User: How does a binder grip a helical surface where hydrophobic side chains lie among charged ones? The target is citrate lyase subunit beta from Enterobacteriaceae, possibly just one domain of it, and the binder is a nanobody.

Target: MNPRQIELLHQAYSPTRKEVEHAYEVIAAAEEAESRGLGVVSLNGKMIDGPIIDHARKVVALSASGIRD

Starting nanobody: QVQLVESGGGLVQPGGSLRLSCAASRSLSFGYIMGWYRQAPGKERESVASHLPFDGKYYADSVKGRFTISRDNAKNTVYLQMNSLKPEDTAVYYCTTFNALTQERSWGQGTQVTVSS

Predicted complex (target, then binder):
């Protein structure tokens, strides 16, 4: 396997079930905050920022190709 | 696009119970967040409960311990069991779906819940 093939495999790495589950929790919290017009998203007493939300959306998108145990 | 039909609303006395149903027009994958929002007169629409993939559940603080959300995948239906109802729960309840991949959101037409003596 050449270096470019290795890079493509790393980019397509499937998320775990727990990672996908958490990603949906983050997205749901962001949607709830948006519906109330809040400028701050909170999950389990912790502030959730834009990069965390962006990562969660990428995890959900990756899960469409598979979820590992 | 998903069409949503709510049912089960009505008039109930304080302390009573109601069960809301929301039937989706087609089978939904695990990637959908399904839930309930409500809007009382003169107030903003607010989230009440959500059912997340892998049987995750969210409840607004004001309804925790009183309301239970559940999903029947065979019937493409989500339910909201509302117990110990208070006058403050009076609102139009809307079923909603959110596809986390496409960011597509769908709303039902709403069902009235009135809690009054």
């Amino acid at each position: 396997m050449n270096p470019r093939q290795i890079e493509l495999l790393h980019q397509a790495y499937s998320p775990t079930r727990k990672e996908v589950e958490h990603a949906y929790e983050v997205i749901a919290a962001a949607e709830e905050a948006e519906s109330r017009g809040l400028g701050v998203v909170s999950l389990n007493g912790k502030m959730i920022d834009g990069p965390i939300i962006d990562h969660a959306r990428k995890v959900v998108a990756l899960s469409a190709s598979g979820i590992r145990d | 696009q998903v069409q949503l039909v709510e049912s089960g609303g009505g008039l109930v006395q304080p302390g009573g119970s109601l069960r809301l149903s929301c039937a989706a027009s087609r089978s939904l994958s695990f990637g959908y967040i399904m839930g309930w929002y409500r809007q009382a007169p003169g107030k903003e629409r607010e989230s009440v409960a959500s059912h997340l993939p892998f049987d995750g559940k969210y409840y607004a603080d004001s309804v925790k311990g009183r309301f239970t959300i559940s999903r029947d995948n065979a019937k493409n239906t989500v339910y909201l069991q509302m117990n110990s109802l208070k006058p403050e729960d009076t609102a139009v309840y809307y079923c909603t779906t959110f596809n986390a991949l496409t960011q597509e959101r769908s709303w039902g037409q709403g069902t009235q819940v009135t809690v009054s003596s």

Expert: It has to cover the nonpolar patch while giving nearby charges water or a partner. Here the CDR loops lie over the target's Tyr24, Ile27 and Ala28, which are bordered by its Glu21, Glu25, Glu31, Glu32 and Arg57. Numbering is sequential along each chain, with no antibody scheme. All structures and outcomes here are computed, not measured in an assay.

User: What does F98Y+L101K in CDR3 do in the first round?

Expert: Predicted binding is essentially unchanged, so the starting design remains the incumbent, the best so far. Tyr98 keeps phenylalanine's packing against target Ile27 and Glu31 and adds hydrogen bonds to Glu31 and Arg57. Leu101 rests on target Val60 and Ala61, whereas lysine only grazes Val60 and Ala64. The two effects may cancel.

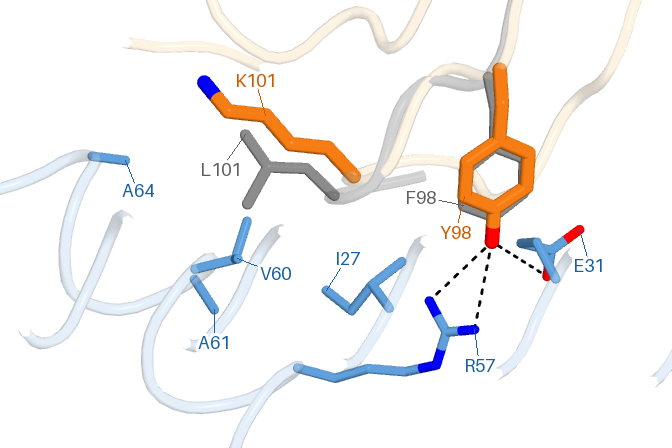
F98Y+L101K near target Ile27, Glu31, Arg57 and Val60, with old side chains gray, new ones orange and target residues blue. Throughout, dashed lines are the polar contacts of just the one model drawn; the description keeps to bonds found in a majority of the models.

User: And Q103R, in the same loop?

Expert: The modelled interaction holds level, and the substitution is dropped. Gln103 just brushes target Arg57. Arginine lies against it more fully, but bringing two positive charges together may offset that.

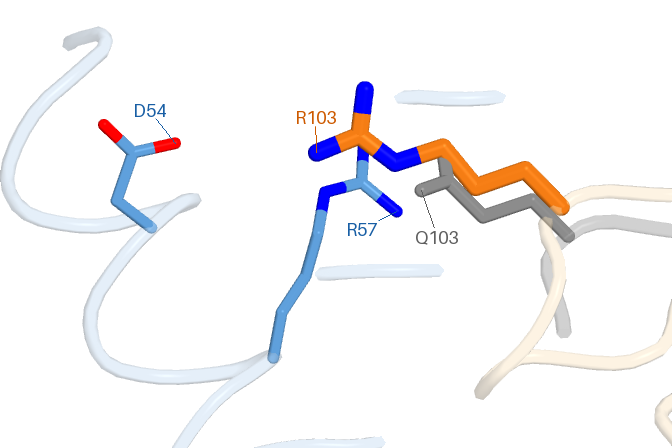
Q103R beside target Asp54 and Arg57.

User: What about G56R in CDR2?

Expert: It is predicted to boost binding and joins the incumbent. Gly56 has no lasting contact, while arginine forms salt bridges with target Glu21 and Glu25. That charge pairing apparently outweighs the packing lost between binder Tyr37 and target Ser35, and between binder Tyr58 and target Glu32.

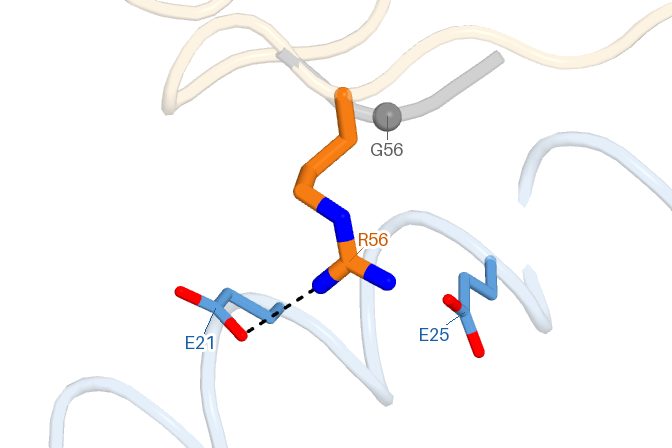
G56R with target Glu21 and Glu25.

User: How does A100L in CDR3 fare?

Expert: It is expected to hurt, so Ala100 stays. Alanine sits against target Tyr24 and Ile27. Leucine also reaches Ala28, but the nanobody shifts, and its Ile33 and Leu52 both lose target Tyr24. The larger side chain probably pushes its neighbours out of place.

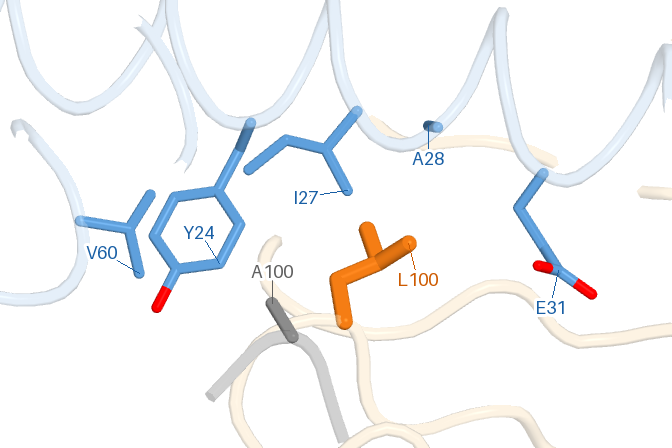
A100L among target Tyr24, Ile27 and Ala28.

User: And P53L in CDR2?

Expert: That is a large predicted loss. Pro53 lies against target Tyr24, and with leucine the complex cannot be modelled reliably. Proline may hold the loop in shape, though there are no new contacts to check this against.

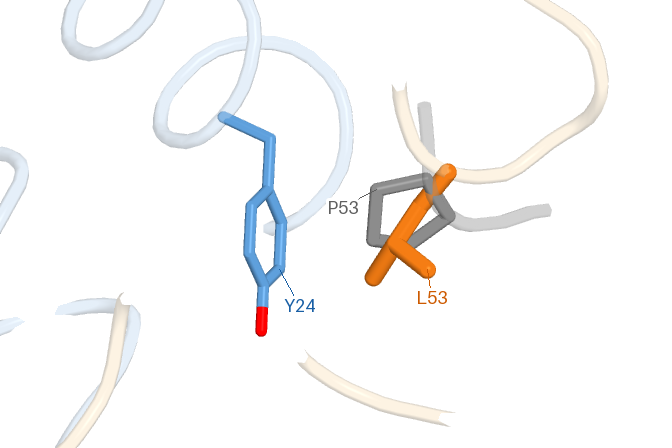
P53L next to target Tyr24.

User: What does F98Y do alone?

Expert: Predicted binding is improved, and it is carried forward with G56R. The ring still meets target Ile27 and Glu31, and the added hydroxyl allows hydrogen bonds to Glu31 and Arg57, although binder Gln103 loses its own bond to Arg57. L101K may have masked this benefit in the first round, but that design also lacks Arg56.

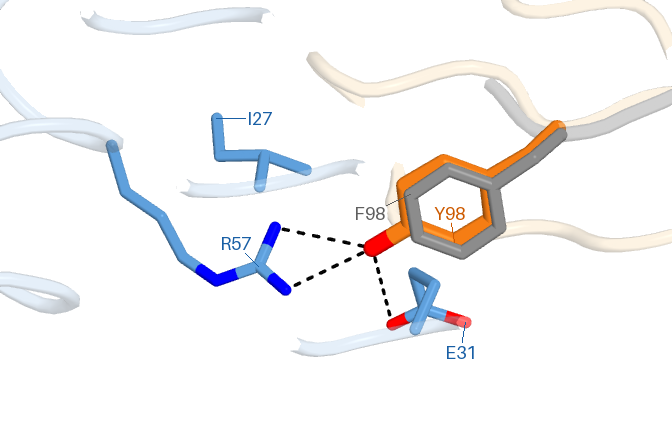
F98Y with target Ile27, Glu31 and Arg57.

User: What happens with A100Y+R105D in CDR3?

Expert: The modelled interaction gets much weaker, and the pair is discarded. No dependable binding arrangement emerges. Tyrosine may crowd alanine's spot against target Tyr24 and Ile27, while aspartate replaces Arg105's salt bridge to target Glu31 with a like charge. Either or both could be responsible.

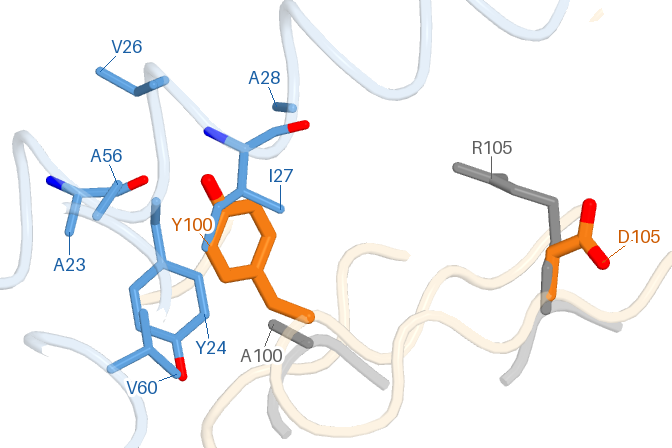
A100Y+R105D laid onto the earlier design's pose, near target Tyr24, Ile27 and Val60.

User: How does Q103R do on the present incumbent?

Expert: Predicted binding hardly moves, so Gln103 stays. Glutamine now packs against target Arg57 already, and arginine does likewise while placing a like charge beside it.

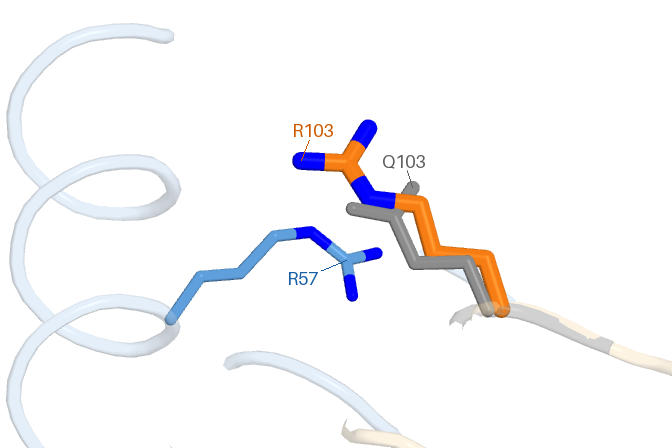
Q103R alongside target Arg57.

User: And F54V in CDR2?

Expert: It is predicted to diminish binding sharply. Phe54 spans target Arg17, Val20 and Glu21, whereas valine reaches only Glu21, and binder Tyr98 also loses its hydrogen bond to target Glu31. The broad ring seems to cover a stretch of helix that a short branch cannot, and it is retained.

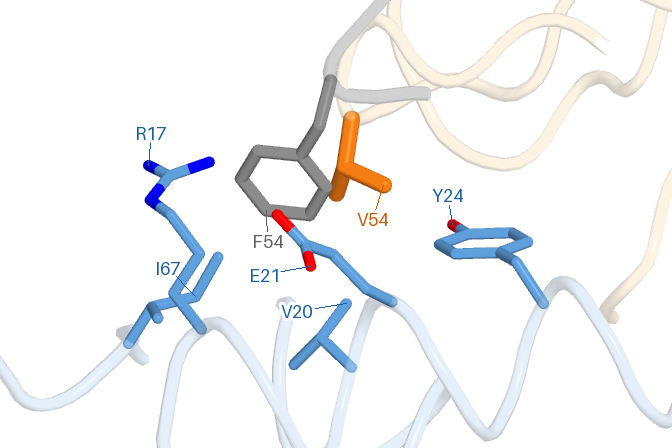
F54V facing target Arg17, Val20 and Glu21.

User: What about Y58V, further along CDR2?

Expert: There is no clear predicted change, and the incumbent stands. Tyr58 now touches and hydrogen-bonds to target Glu25, while valine finds no stable partner. Those contacts appear dispensable, or new ones elsewhere compensate.

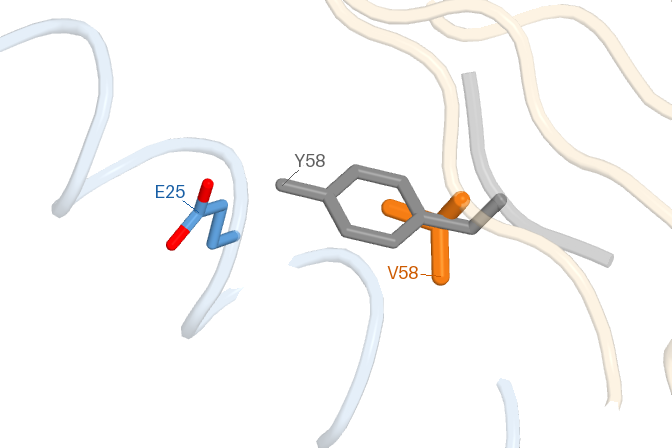
Y58V near target Glu25.

User: What does Y98A do?

Expert: Predicted binding is greatly reduced, so Tyr98 stays. Alanine still touches target Glu31 but gives up the packing against Ile27 and the hydrogen bonds to Glu31 and Arg57. Together with F98Y, this suggests that both ring and hydroxyl contribute.

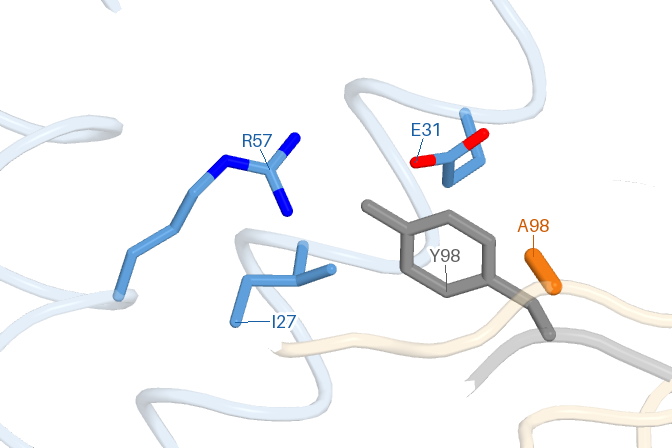
Y98A with target Ile27, Glu31 and Arg57.

User: And R105N?

Expert: It is expected neither to help nor to hurt, and is not kept. The salt bridge to target Glu31 becomes a hydrogen bond, so a neutral polar partner seems sufficient here.

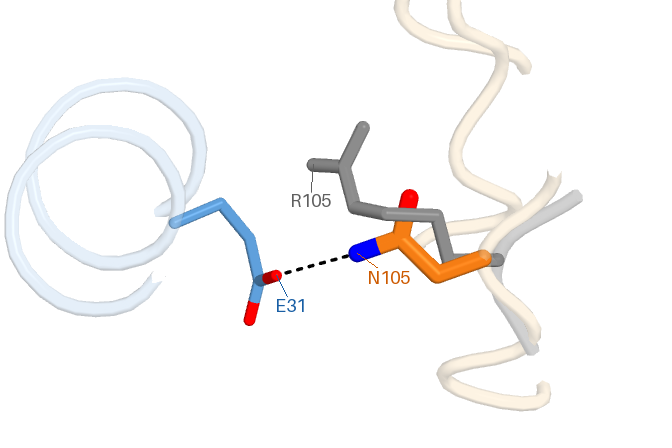
R105N beside target Glu31.

User: How does F54S+Y98W turn out?

Expert: The pair brings a steep predicted loss and is rejected. The nanobody has no trustworthy placement. Serine removes the ring covering target Arg17, Val20 and Glu21, and tryptophan puts a bulkier ring without a hydroxyl by target Glu31 and Arg57. This round cannot separate their effects.

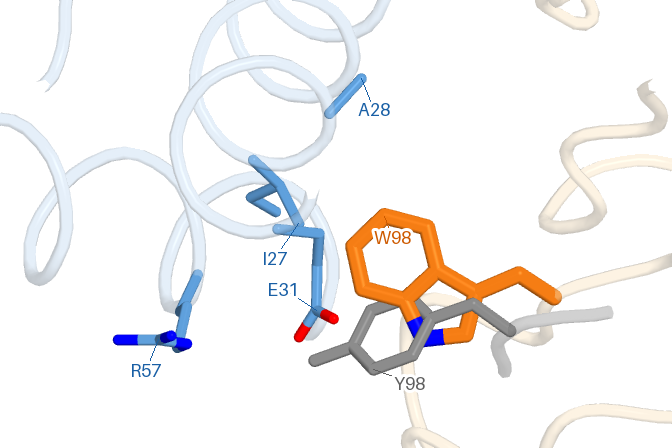
Y98W near target Ile27, Ala28, Glu31 and Arg57.

User: What about L52N+A100Q?

Expert: It is expected to hurt badly, and neither substitution is kept. Leu52 in CDR2 covers target Tyr24, Glu25 and Ala28, and Ala100 meets target Tyr24 and Ile27. The variant's contacts are too uncertain to read, but burying polar amides on this largely nonpolar patch is plausibly costly.

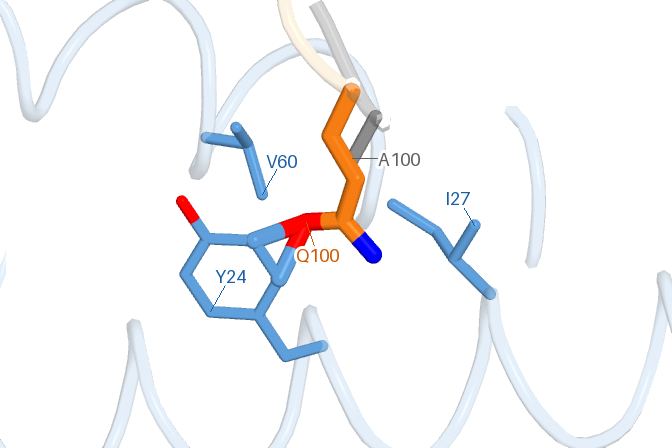
A100Q among target Tyr24, Ile27 and Val60.

User: And I33R in CDR1?

Expert: The modelled interaction gets far weaker, so Ile33 remains. Isoleucine nestles against target Tyr24 and Ala28, while arginine yields no convincing complex. A long, charged side chain probably fits poorly at this hydrophobic centre, even with glutamates nearby.

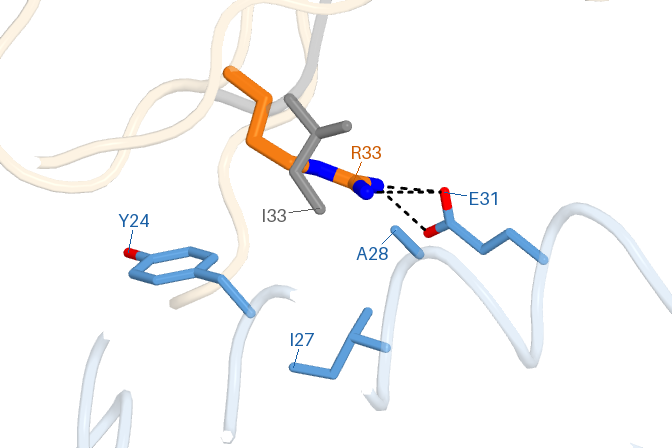
I33R with target Tyr24, Ile27, Ala28 and Glu31.

User: What does G31M do, also in CDR1?

Expert: Predicted binding is about the same, and the incumbent holds. Binder Gly31 only skims target Tyr24, whereas Met31 packs against it and hydrogen-bonds to it through the backbone. The contacts do not explain why this brings no benefit.

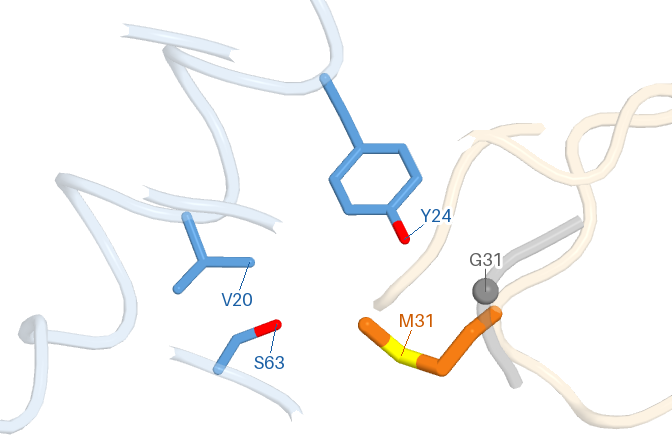
G31M near target Val20, Tyr24 and Ser63.

User: How about Y58R+Q103R?

Expert: This is a predicted gain, and both substitutions enter the incumbent. Arg58 trades tyrosine's contacts with target Glu25 for packing against Ala29 and a salt bridge to Glu32. Arg103, like glutamine, lies against target Arg57, despite their shared charge. Binder Ala100 gains a backbone hydrogen bond to that arginine, while binder Arg56 loses its salt bridge to target Glu21. Since Q103R alone is neutral on the same background, Y58R is the likelier cause, though the two may cooperate.

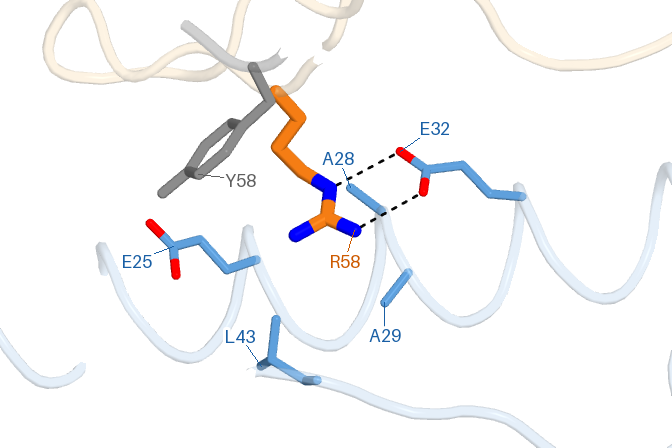
Y58R with target Glu25, Ala29 and Glu32.

User: And I33F+A100V?

Expert: The modelled interaction is about as strong as before, so the pair is left out. Phe33 keeps isoleucine's contacts with target Tyr24 and Ala28 and adds Ile27, while Val100 preserves alanine's contacts. This much extra nonpolar bulk seems tolerated, at least in combination.

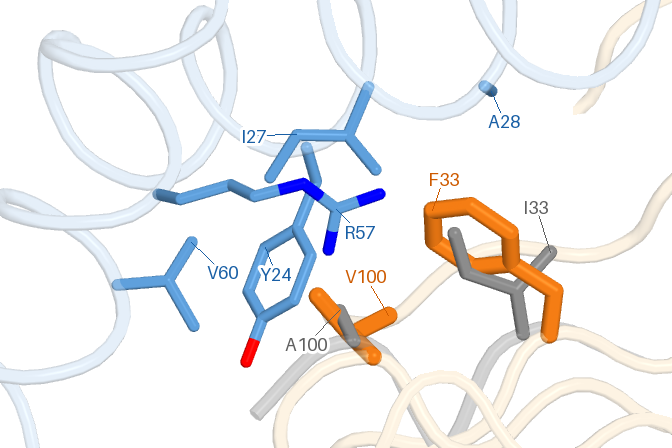
I33F+A100V around target Tyr24, Ile27, Ala28 and Arg57.

User: Which design is best overall?

Expert: The one carrying G56R+Y58R+F98Y+Q103R. Its predicted binding is much improved over the start, and its interface is modelled with confidence.

Final nanobody: QVQLVESGGGLVQPGGSLRLSCAASRSLSFGYIMGWYRQAPGKERESVASHLPFDRKRYADSVKGRFTISRDNAKNTVYLQMNSLKPEDTAVYYCTTYNALTRERSWGQGTQVTVSS

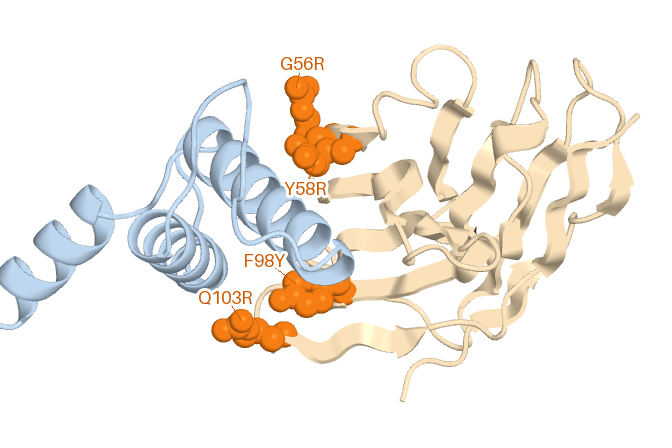
The whole final complex, with the target pale blue, the binder pale orange and the side chains that differ from the start as orange spheres.

User: So what does this target want from a binder?

Expert: The predictions favor a closely fitted nonpolar centre, with binder Ile33, Leu52, Pro53 and a small residue at 100 covering target Tyr24, Ile27 and Ala28. Two binder rings flank it: Phe54 across target Arg17, Val20 and Glu21, and Tyr98 hydrogen-bonding to target Glu31 and Arg57.

Along the acidic border, they favor arginine at binder positions 56 and 58, the latter tested only alongside Arg103. In the final model, Arg56 rests against target Glu21 and Arg58 pairs with target Glu32. Binder position 105 can meet target Glu31 with either arginine or asparagine.

In the binder, the predictions argue against arginine at 33, leucine at 53 or 100, and small replacements for the rings at 54 and 98. Paired substitutions also cast doubt, less directly, on amides at 52 and 100, tyrosine at 100, tryptophan at 98 and aspartate at 105.